Biochemist: The target is the head-tail adaptor protein from Caulobacter: MRAGQLPERVRFEQRGLDRNGDRLGDWVADPAFETAAGFTWLRGGETAINARLQGVQPVVVRVRISQLLATVTTAFRVVDLATGDVFAIRSRILDRRARVLDFACDTGGTDG

The starting nanobody, numbered sequentially along its chain, is: QVQLVESGGGSVQAGGSLRLSCAASGVISSIVTMGWFRQAPGKQREFVAAISLLDPDTYYADSVKGRFTITRDNAKNTMYLQMDSLKPEDTAVYYCNAIARITEDSLAIYWGQGTQVTVSS

Structure prediction before any mutation:
């Protein structure tokens, strides 16, 4: 990871559980999961072609590794704090050499 | 399973102080964060403060920075929120929460029952 290449601010959010353990529809905004991020919008390749056929725009959201952020899963969504745009997380990739987490995201809906 | 029990709520005059406590029990070794949210009548629940158990960091909403302090006592598995310089707009039900790892690929959010804080002008 090149320093200073994380110009965006994002928050990772997940749905809360009620006291019965069932997930409810409320996304929880917790600043502990806010961080600097870099966006790489994908235009080519099989992933981008498949996403465009489904009418969504794929993006890789890169963040610096921390112990807390390493707990983020595909049940989370990404919120761009500057625009309010929301991205669904489809997979995550640890880049050990750069000490970053890459989240493969798109502009599709975060729930069914 | 994680259970959270809040205490320390009550009524106080503006400018006063209160200390909230949140005791955690159950599978506490899986907790990655603890924090406080609040909900005033007719408003959405909002973030107040959080503490990470993995990275030694604390987080505060802008509206409470410099007035509220979150700490934890690992020996008692209890988190505290010291609330100083209280204002009428701090009036709300305060909920403790914990985020805990269920599996390597999933986290859950647990909530306490809530404790009322009322600040009179």
């Amino acid at each position: 990871m090149r320093a200073g290449q994380l110009p965006e601010r994002v928050r990772f959010e997940q749905r809360g559980l009620d006291r019965n353990g069932d997930r409810l529809g409320d996304w929880v905004a917790d600043p502990a999961f806010e961080t600097a991020a870099g966006f790489t919008w994908l235009r080519g390749g099989e992933t981008a072609i498949n996403a465009r056929l489904q009418g969504v725009q794929p993006v890789v959201v890169r963040v610096r590794i921390s112990q807390l952020l390493a707990t983020v899963t595909t049940a989370f969504r990404v919120v761009d704090l500057a625009t309010g745009d929301v991205f669904a997380i489809r997979s995550r990739i640890l880049d050990r050499r750069a000490r970053v987490l890459d989240f493969a995201c798109d502009t599709g809906g975060t729930d069914g | 399973q994680v259970q959270l029990v809040e205490s320390g709520g009550g009524s106080v005059q503006a400018g006063g102080s209160l200390r909230l406590s949140c005791a955690a029990s159950g599978v506490i070794s899986s907790i990655v964060t603890m924090g406080w949210f609040r909900q005033a009548p007719g408003k959405q629940r909002e973030f107040v403060a959080a503490i990470s158990l993995l990275d030694p960091d604390t987080y505060y909403a802008d509206s409470v920075k410099g007035r509220f302090t979150i700490t934890r006592d690992n020996a008692k598995n209890t988190m505290y929120l010291q609330m100083d310089s209280l204002k009428p707009e701090d009036t709300a039900v305060y909920y403790c929460n914990a985020i805990a790892r269920i599996t390597e690929d999933s986290l859950a959010i647990y909530w306490g029952q809530g404790t009322q804080v009322t600040v009179s002008s």

Structural biologist: All the structures and binding outcomes here are computed, and none has been measured.

Biochemist: The nanobody's L54, in CDR2, rests against target Q67 and shares a backbone hydrogen bond with it, while S106 in CDR3 grazes target T73. If L54D/S106R is the only difference, does binding stay the same?

Structural biologist: No, it is predicted to decrease. The mutant has no reliable placement, so its contacts are unknown. Trading leucine for a charged residue may cost packing, but either edit could be responsible.

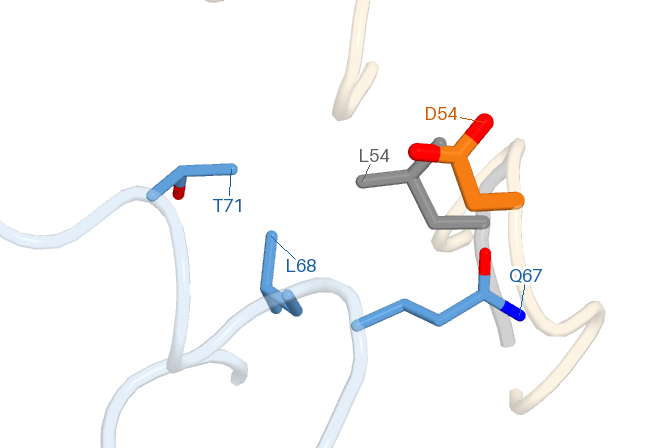
L54D overlaid on the earlier pose, with the old side chain gray, the new one orange, and target Q67, L68 and T71 blue. Here and below, any dashes link polar atoms that lie close in one sampled model; the text goes by what most predictions agree on, which may be fewer bonds.

Biochemist: I109 in CDR3 sits against target Q14, G16 and V28. Does I109L retain less affinity than the incumbent, our best design so far?

Structural biologist: Yes, it is predicted to retain less, and no dependable pose emerges. Leucine is similarly hydrophobic but branches differently, so shape probably matters here.

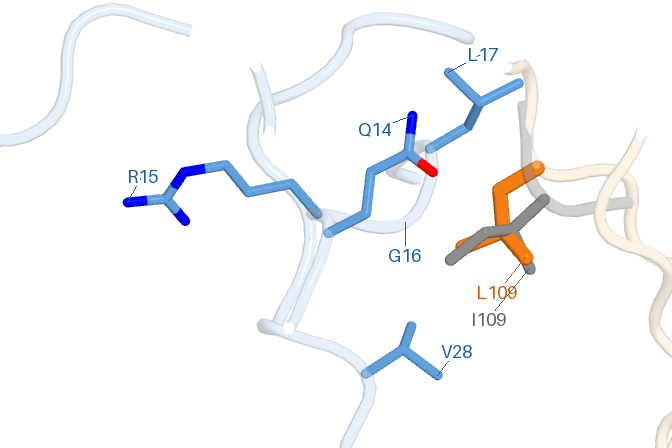
I109L beside target Q14, G16 and V28.

Biochemist: L107 in CDR3 lies against target T71 and F76. In the model, does L107Y tighten or loosen the complex?

Structural biologist: It loosens the modelled complex and leaves the pose uncertain. Tyrosine's ring and hydroxyl may be too bulky for the spot.

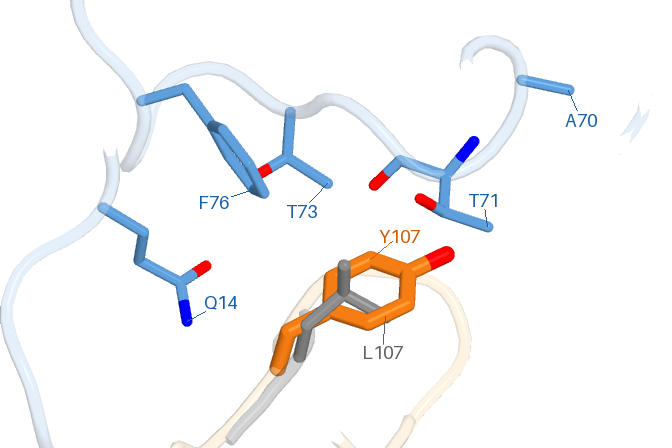
L107Y near target Q14, T71 and F76.

Biochemist: A50E/L107I alters that same leucine along with CDR2's A50, which brushes target D30 and A32. Would I regret ordering it?

Structural biologist: Probably; predicted binding gets worse, with no trustworthy pose. A glutamate near target D30 could be repelled, though this pair doesn't isolate that effect.

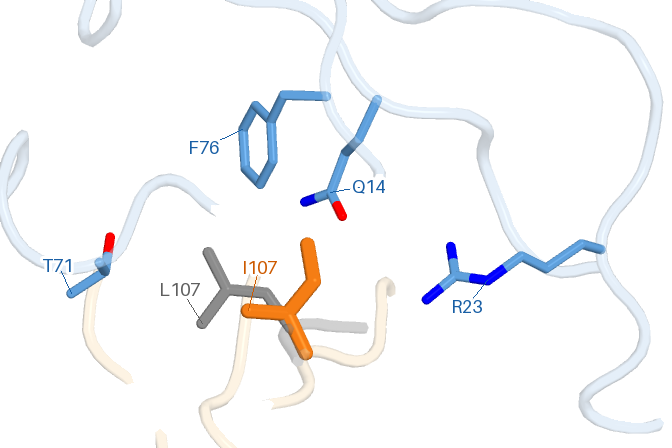
L107I overlaid on the earlier pose, near target T71 and F76.

Biochemist: L54A/L107I changes the leucines that meet target Q67 and target T71 and F76, respectively. Does it show enhanced affinity over the incumbent?

Structural biologist: No, predicted affinity is diminished, and the placement is again unclear. Alanine offers less packing surface and isoleucine changes the branching, so either might spoil the fit.

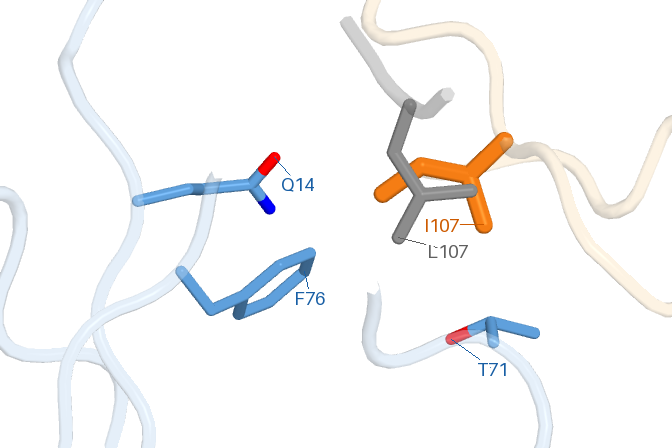
L107I with target Q14, T71 and F76.

Biochemist: D105 and S106 in CDR3 both skim target T73. Is binding worse or better with D105N/S106Y?

Structural biologist: Worse, by prediction, so the starting design remains the incumbent. The pair removes a charge and adds a large ring, but without a credible pose, contacts can't explain the loss.

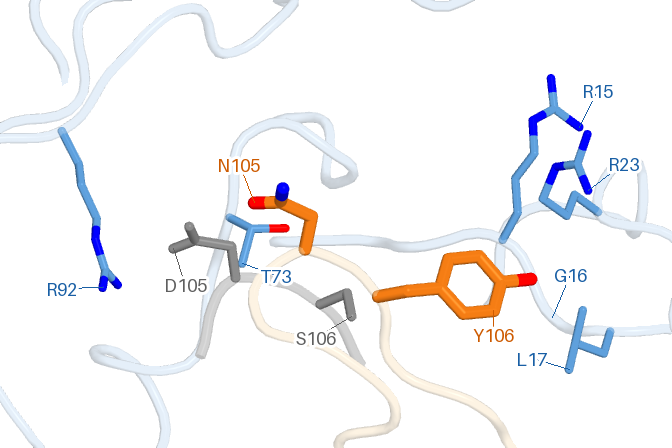
D105N/S106Y near target R15, L17, R23 and T73.

Biochemist: I99 in CDR3 leans on target F33. With I99R as the only difference, does binding remain the same?

Structural biologist: No, predicted binding increases greatly, and this mutant becomes the incumbent. R99 keeps the contact with target F33 while adding a hydrogen bond to Q14 and a salt bridge with D30. Its long stem apparently does isoleucine's job while its charged tip reaches polar partners. Binder L54 also gains packing against target L68, and binder L107 a backbone hydrogen bond to target Q14.

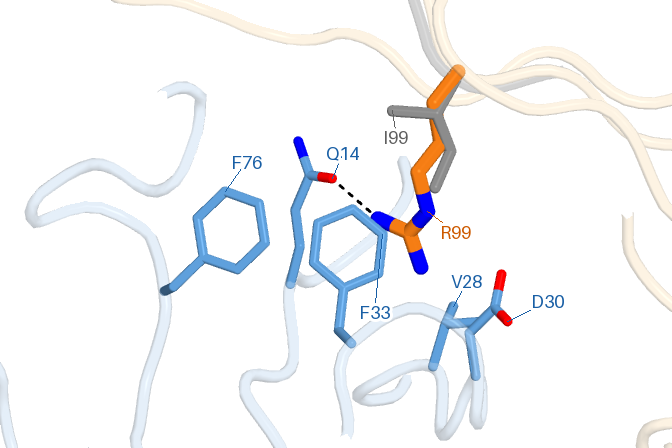
I99R among target Q14, D30 and F33.

Biochemist: S52 in CDR2 only just reaches target L68, as binder S106 does target T73. Does S52N/S106A retain less affinity than the incumbent?

Structural biologist: No, it is predicted to hold more, and both edits are carried forward with I99R. N52 settles against target L68, A106 has no lasting contact, and framework F47 loses its packing with target D30. Asparagine's longer reach may help, but the edits aren't separated here.

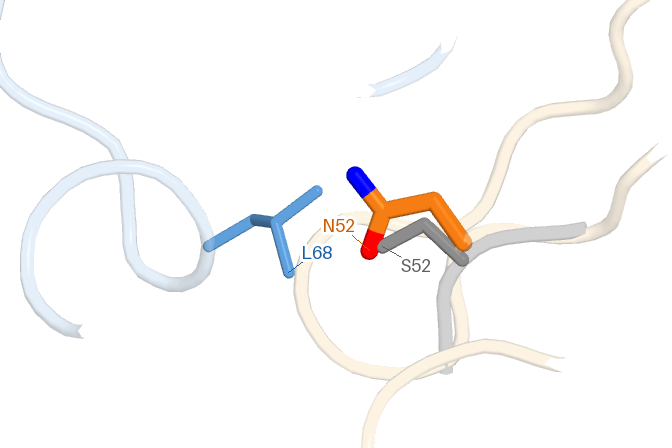
S52N beside target L68.

Biochemist: Does I109Y, replacing the isoleucine against target Q14, G16 and V28, tighten or loosen the modelled complex?

Structural biologist: It loosens the modelled complex considerably. Y109 keeps target G16 and V28 but loses Q14. Although binder A108 picks up target L17, binder R99 loses its bonds to target Q14 and D30. The ring seems to disturb that neighbouring polar network.

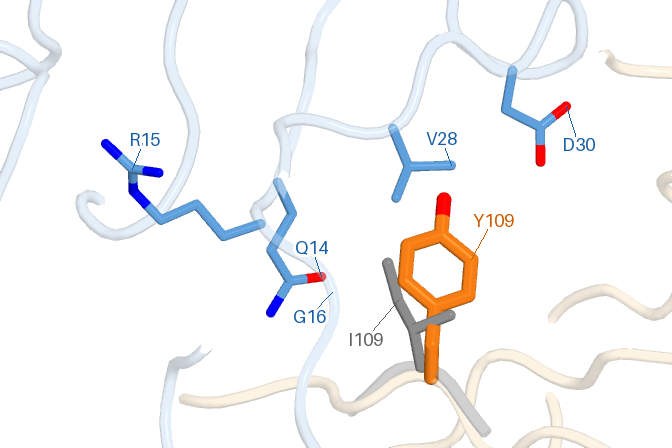
I109Y with target Q14, G16, V28 and D30.

Biochemist: Binder L54 now touches target Q67 and L68, and R99 engages target Q14, D30 and F33. Is L54F/R99D an order I'd regret?

Structural biologist: Probably; predicted binding gets far worse, and no convincing pose is found. Aspartate is short and would bring negative charge toward target D30, a plausible cause, though the phenylalanine may contribute.

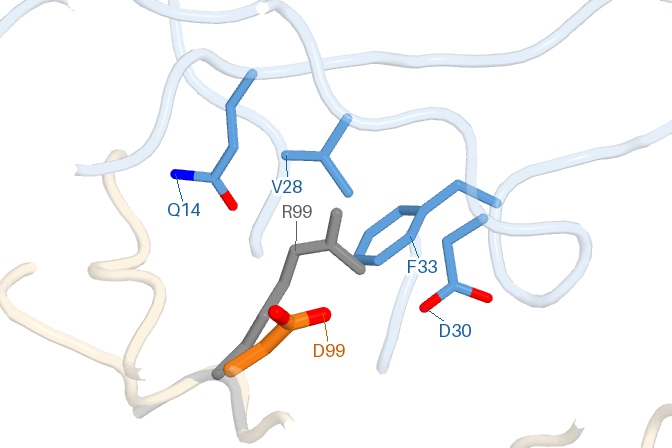
R99D overlaid on the earlier pose, near target Q14, D30 and F33.

Biochemist: Y59 in CDR2 covers target P31 and A32, while binder L107 meets target T71, F76 and Q14. Does Y59L/L107H enhance affinity over the incumbent?

Structural biologist: No, computed affinity is sharply diminished. The pose is too uncertain to read, but losing an aromatic face at one patch and adding polarity at another could weaken both.

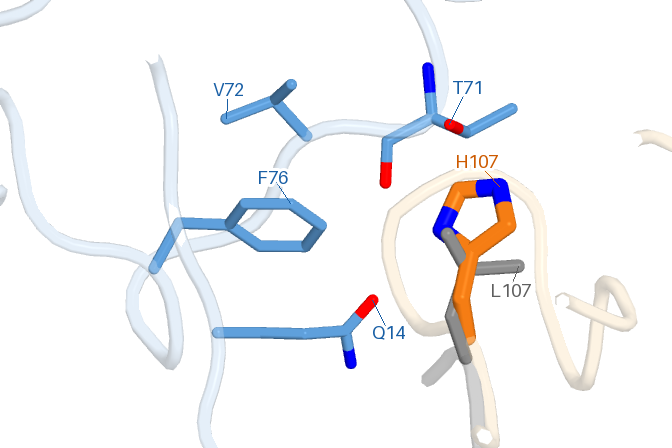
L107H overlaid on the earlier pose, near target Q14, T71 and F76.

Biochemist: T103 in CDR3 has no persistent contact with the target. Is binding worse or better with T103S?

Structural biologist: Neither; predicted binding is about unchanged, and the incumbent stays. Serine finds no stable partner either, so the lost methyl group probably matters little.

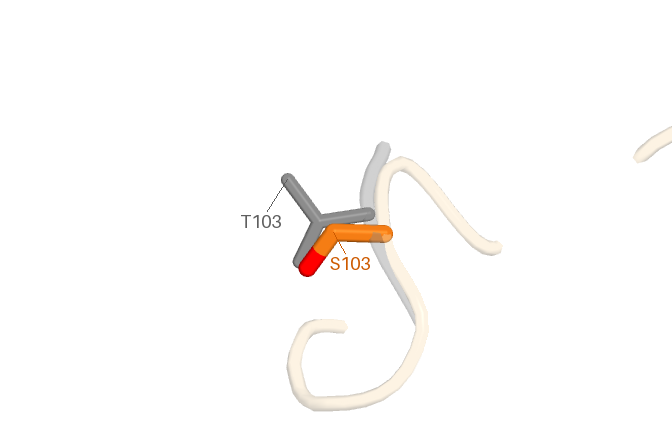
T103S, with no target residue close enough to draw.

Biochemist: If I109H alone replaces the isoleucine touching target Q14, G16 and V28, does binding stay the same?

Structural biologist: No, it is expected to decrease. Histidine keeps only target G16 and V28, and binder R99 loses its salt bridge with target D30. Taken with leucine and tyrosine, this suggests a site that fits isoleucine's particular shape.

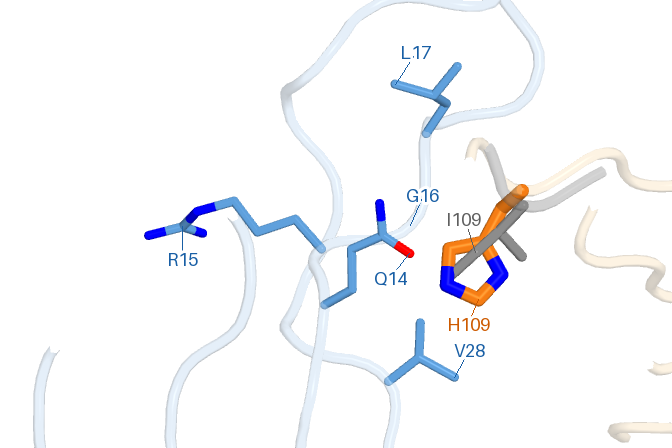
I109H beside target Q14, G16 and V28.

Biochemist: Binder D105 makes glancing contact with target T73. Does D105E retain less affinity than the incumbent?

Structural biologist: No, it retains about the same predicted affinity and isn't kept. E105 still just grazes target T73, while R101 in CDR3 gains packing with target T71. A longer acid seems to make little difference at this edge.

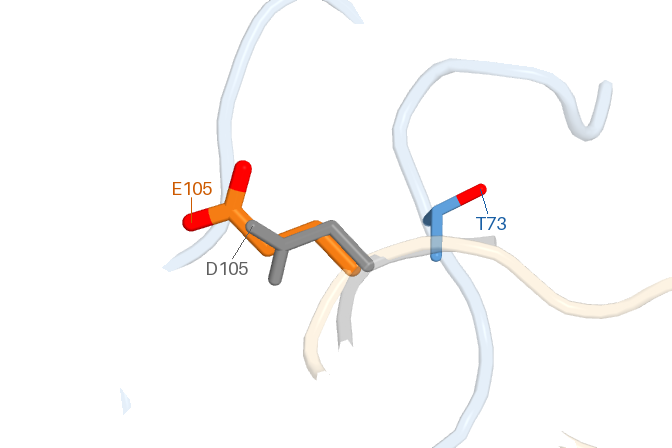
D105E near target T73.

Biochemist: In the incumbent, R101 brushes target T71, and R99 holds target Q14, D30 and F33. Does R99Q/R101P tighten or loosen the complex?

Structural biologist: It greatly loosens the modelled complex. The pose shifts, Q99 hardly reaches target Q14, and P101 makes no consistent contact. Glutamine cannot form the salt bridge, and proline may distort the loop, so the blame could be shared.

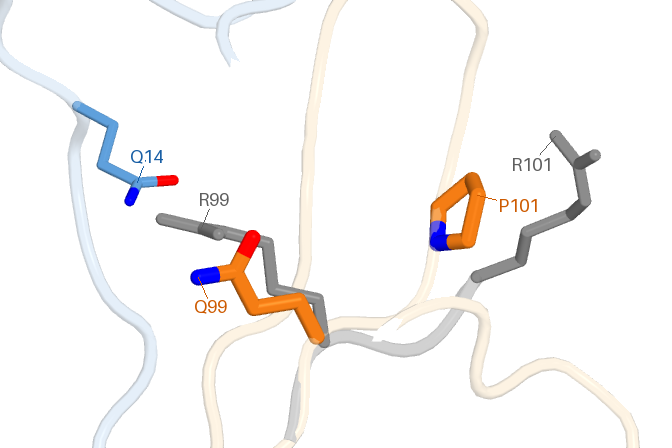
R99Q/R101P near target Q14, with the old binder overlaid on the new pose.

Biochemist: N52S/R99I reverts the asparagine against target L68 and the arginine against target Q14, D30 and F33. Would I regret ordering that?

Structural biologist: Probably; computed binding is much worse. S52 scarcely meets target L68, and I99 keeps only target F33. Binder D55 also loses packing with target S66, and binder L107 its hydrogen bond to target Q14. Only S106A remains of the adopted edits, and it apparently cannot sustain the gain.

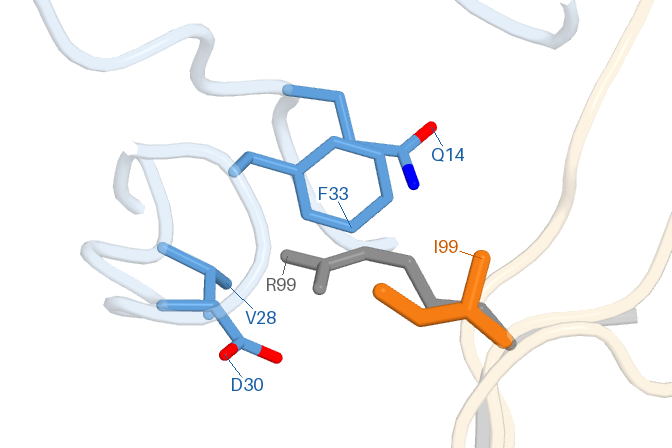
R99I among target Q14, D30 and F33.

Biochemist: Binder D105 skims target T73, and L107 contacts target T71, F76 and Q14. Does D105E/L107I show enhanced affinity over the incumbent?

Structural biologist: No, predicted affinity is comparable, so it isn't adopted. I107 keeps target T71 and the backbone bond to Q14 but loses F76. E105 stays marginal, and binder F47 regains target D30. The earlier losses with L107I may therefore reflect its partner edits or the different background.

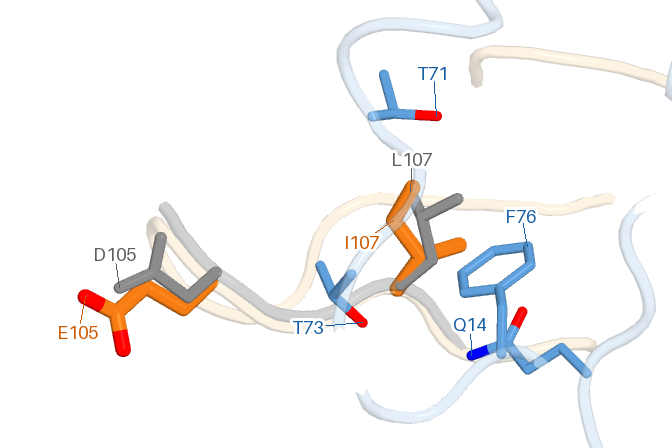
D105E/L107I with target Q14, T71, T73 and F76.

Biochemist: In CDR3, R101 lightly touches target T71, and A108 target Q14. Is binding worse or better with R101L/A108G?

Structural biologist: Neither; the prediction is essentially unchanged, and the incumbent stands. L101 nestles against target T71, G108 has no stable contact, and binder F47 regains target D30. These changes may be minor or may offset each other.

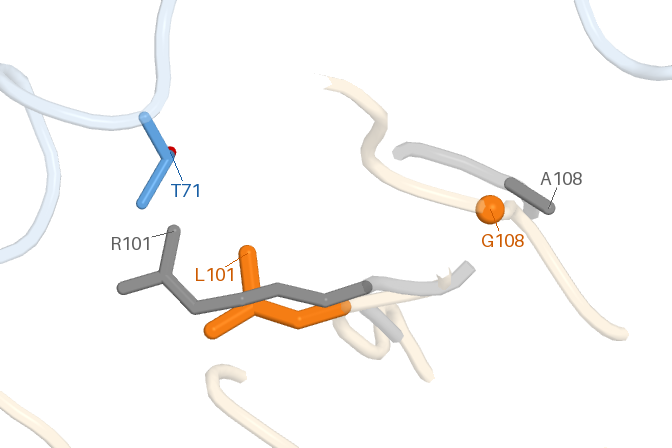
R101L/A108G near target T71.

Biochemist: Which design comes out best overall?

Structural biologist: The one carrying S52N/I99R/S106A. It is predicted to bind far better than the start, with moderate confidence in its interface: QVQLVESGGGSVQAGGSLRLSCAASGVISSIVTMGWFRQAPGKQREFVAAINLLDPDTYYADSVKGRFTITRDNAKNTMYLQMDSLKPEDTAVYYCNARARITEDALAIYWGQGTQVTVSS

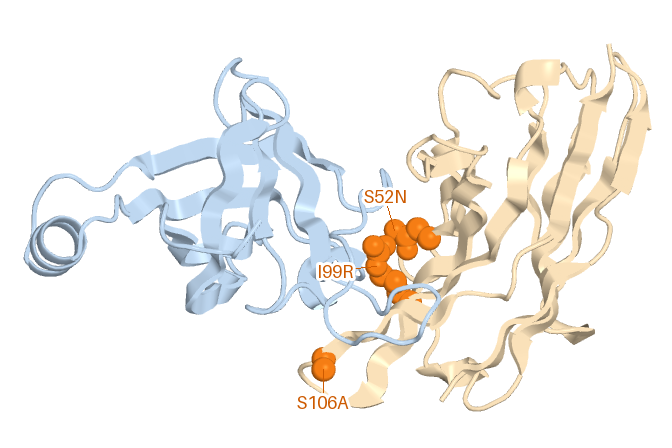
The whole final complex, with the target pale blue, the binder pale orange and the S52N/I99R/S106A side chains as orange spheres.

Biochemist: So what does this target want from a binder?

Structural biologist: Above all, the predictions favor arginine at binder position 99, combining packing against target F33 with polar bonds to Q14 and D30. They favor isoleucine at 109 against target Q14, G16 and V28, and an aliphatic residue at 107 near target T71 and F76.

At a second patch, binder V32, T33, N52 and L54 gather around target L68, while binder D55 hydrogen-bonds to the backbone of target Q67 and L68. The binder's aromatic F37, F47, Y59 and W111 cover target V28, P31 and A32, though none of these supporting positions is varied alone.

Binder positions 103 and 105 tolerate conservative edits without predicted gain. The predictions disfavor leucine, histidine or tyrosine at 109, the mutants with rings at 107, and every mutant that gives up R99.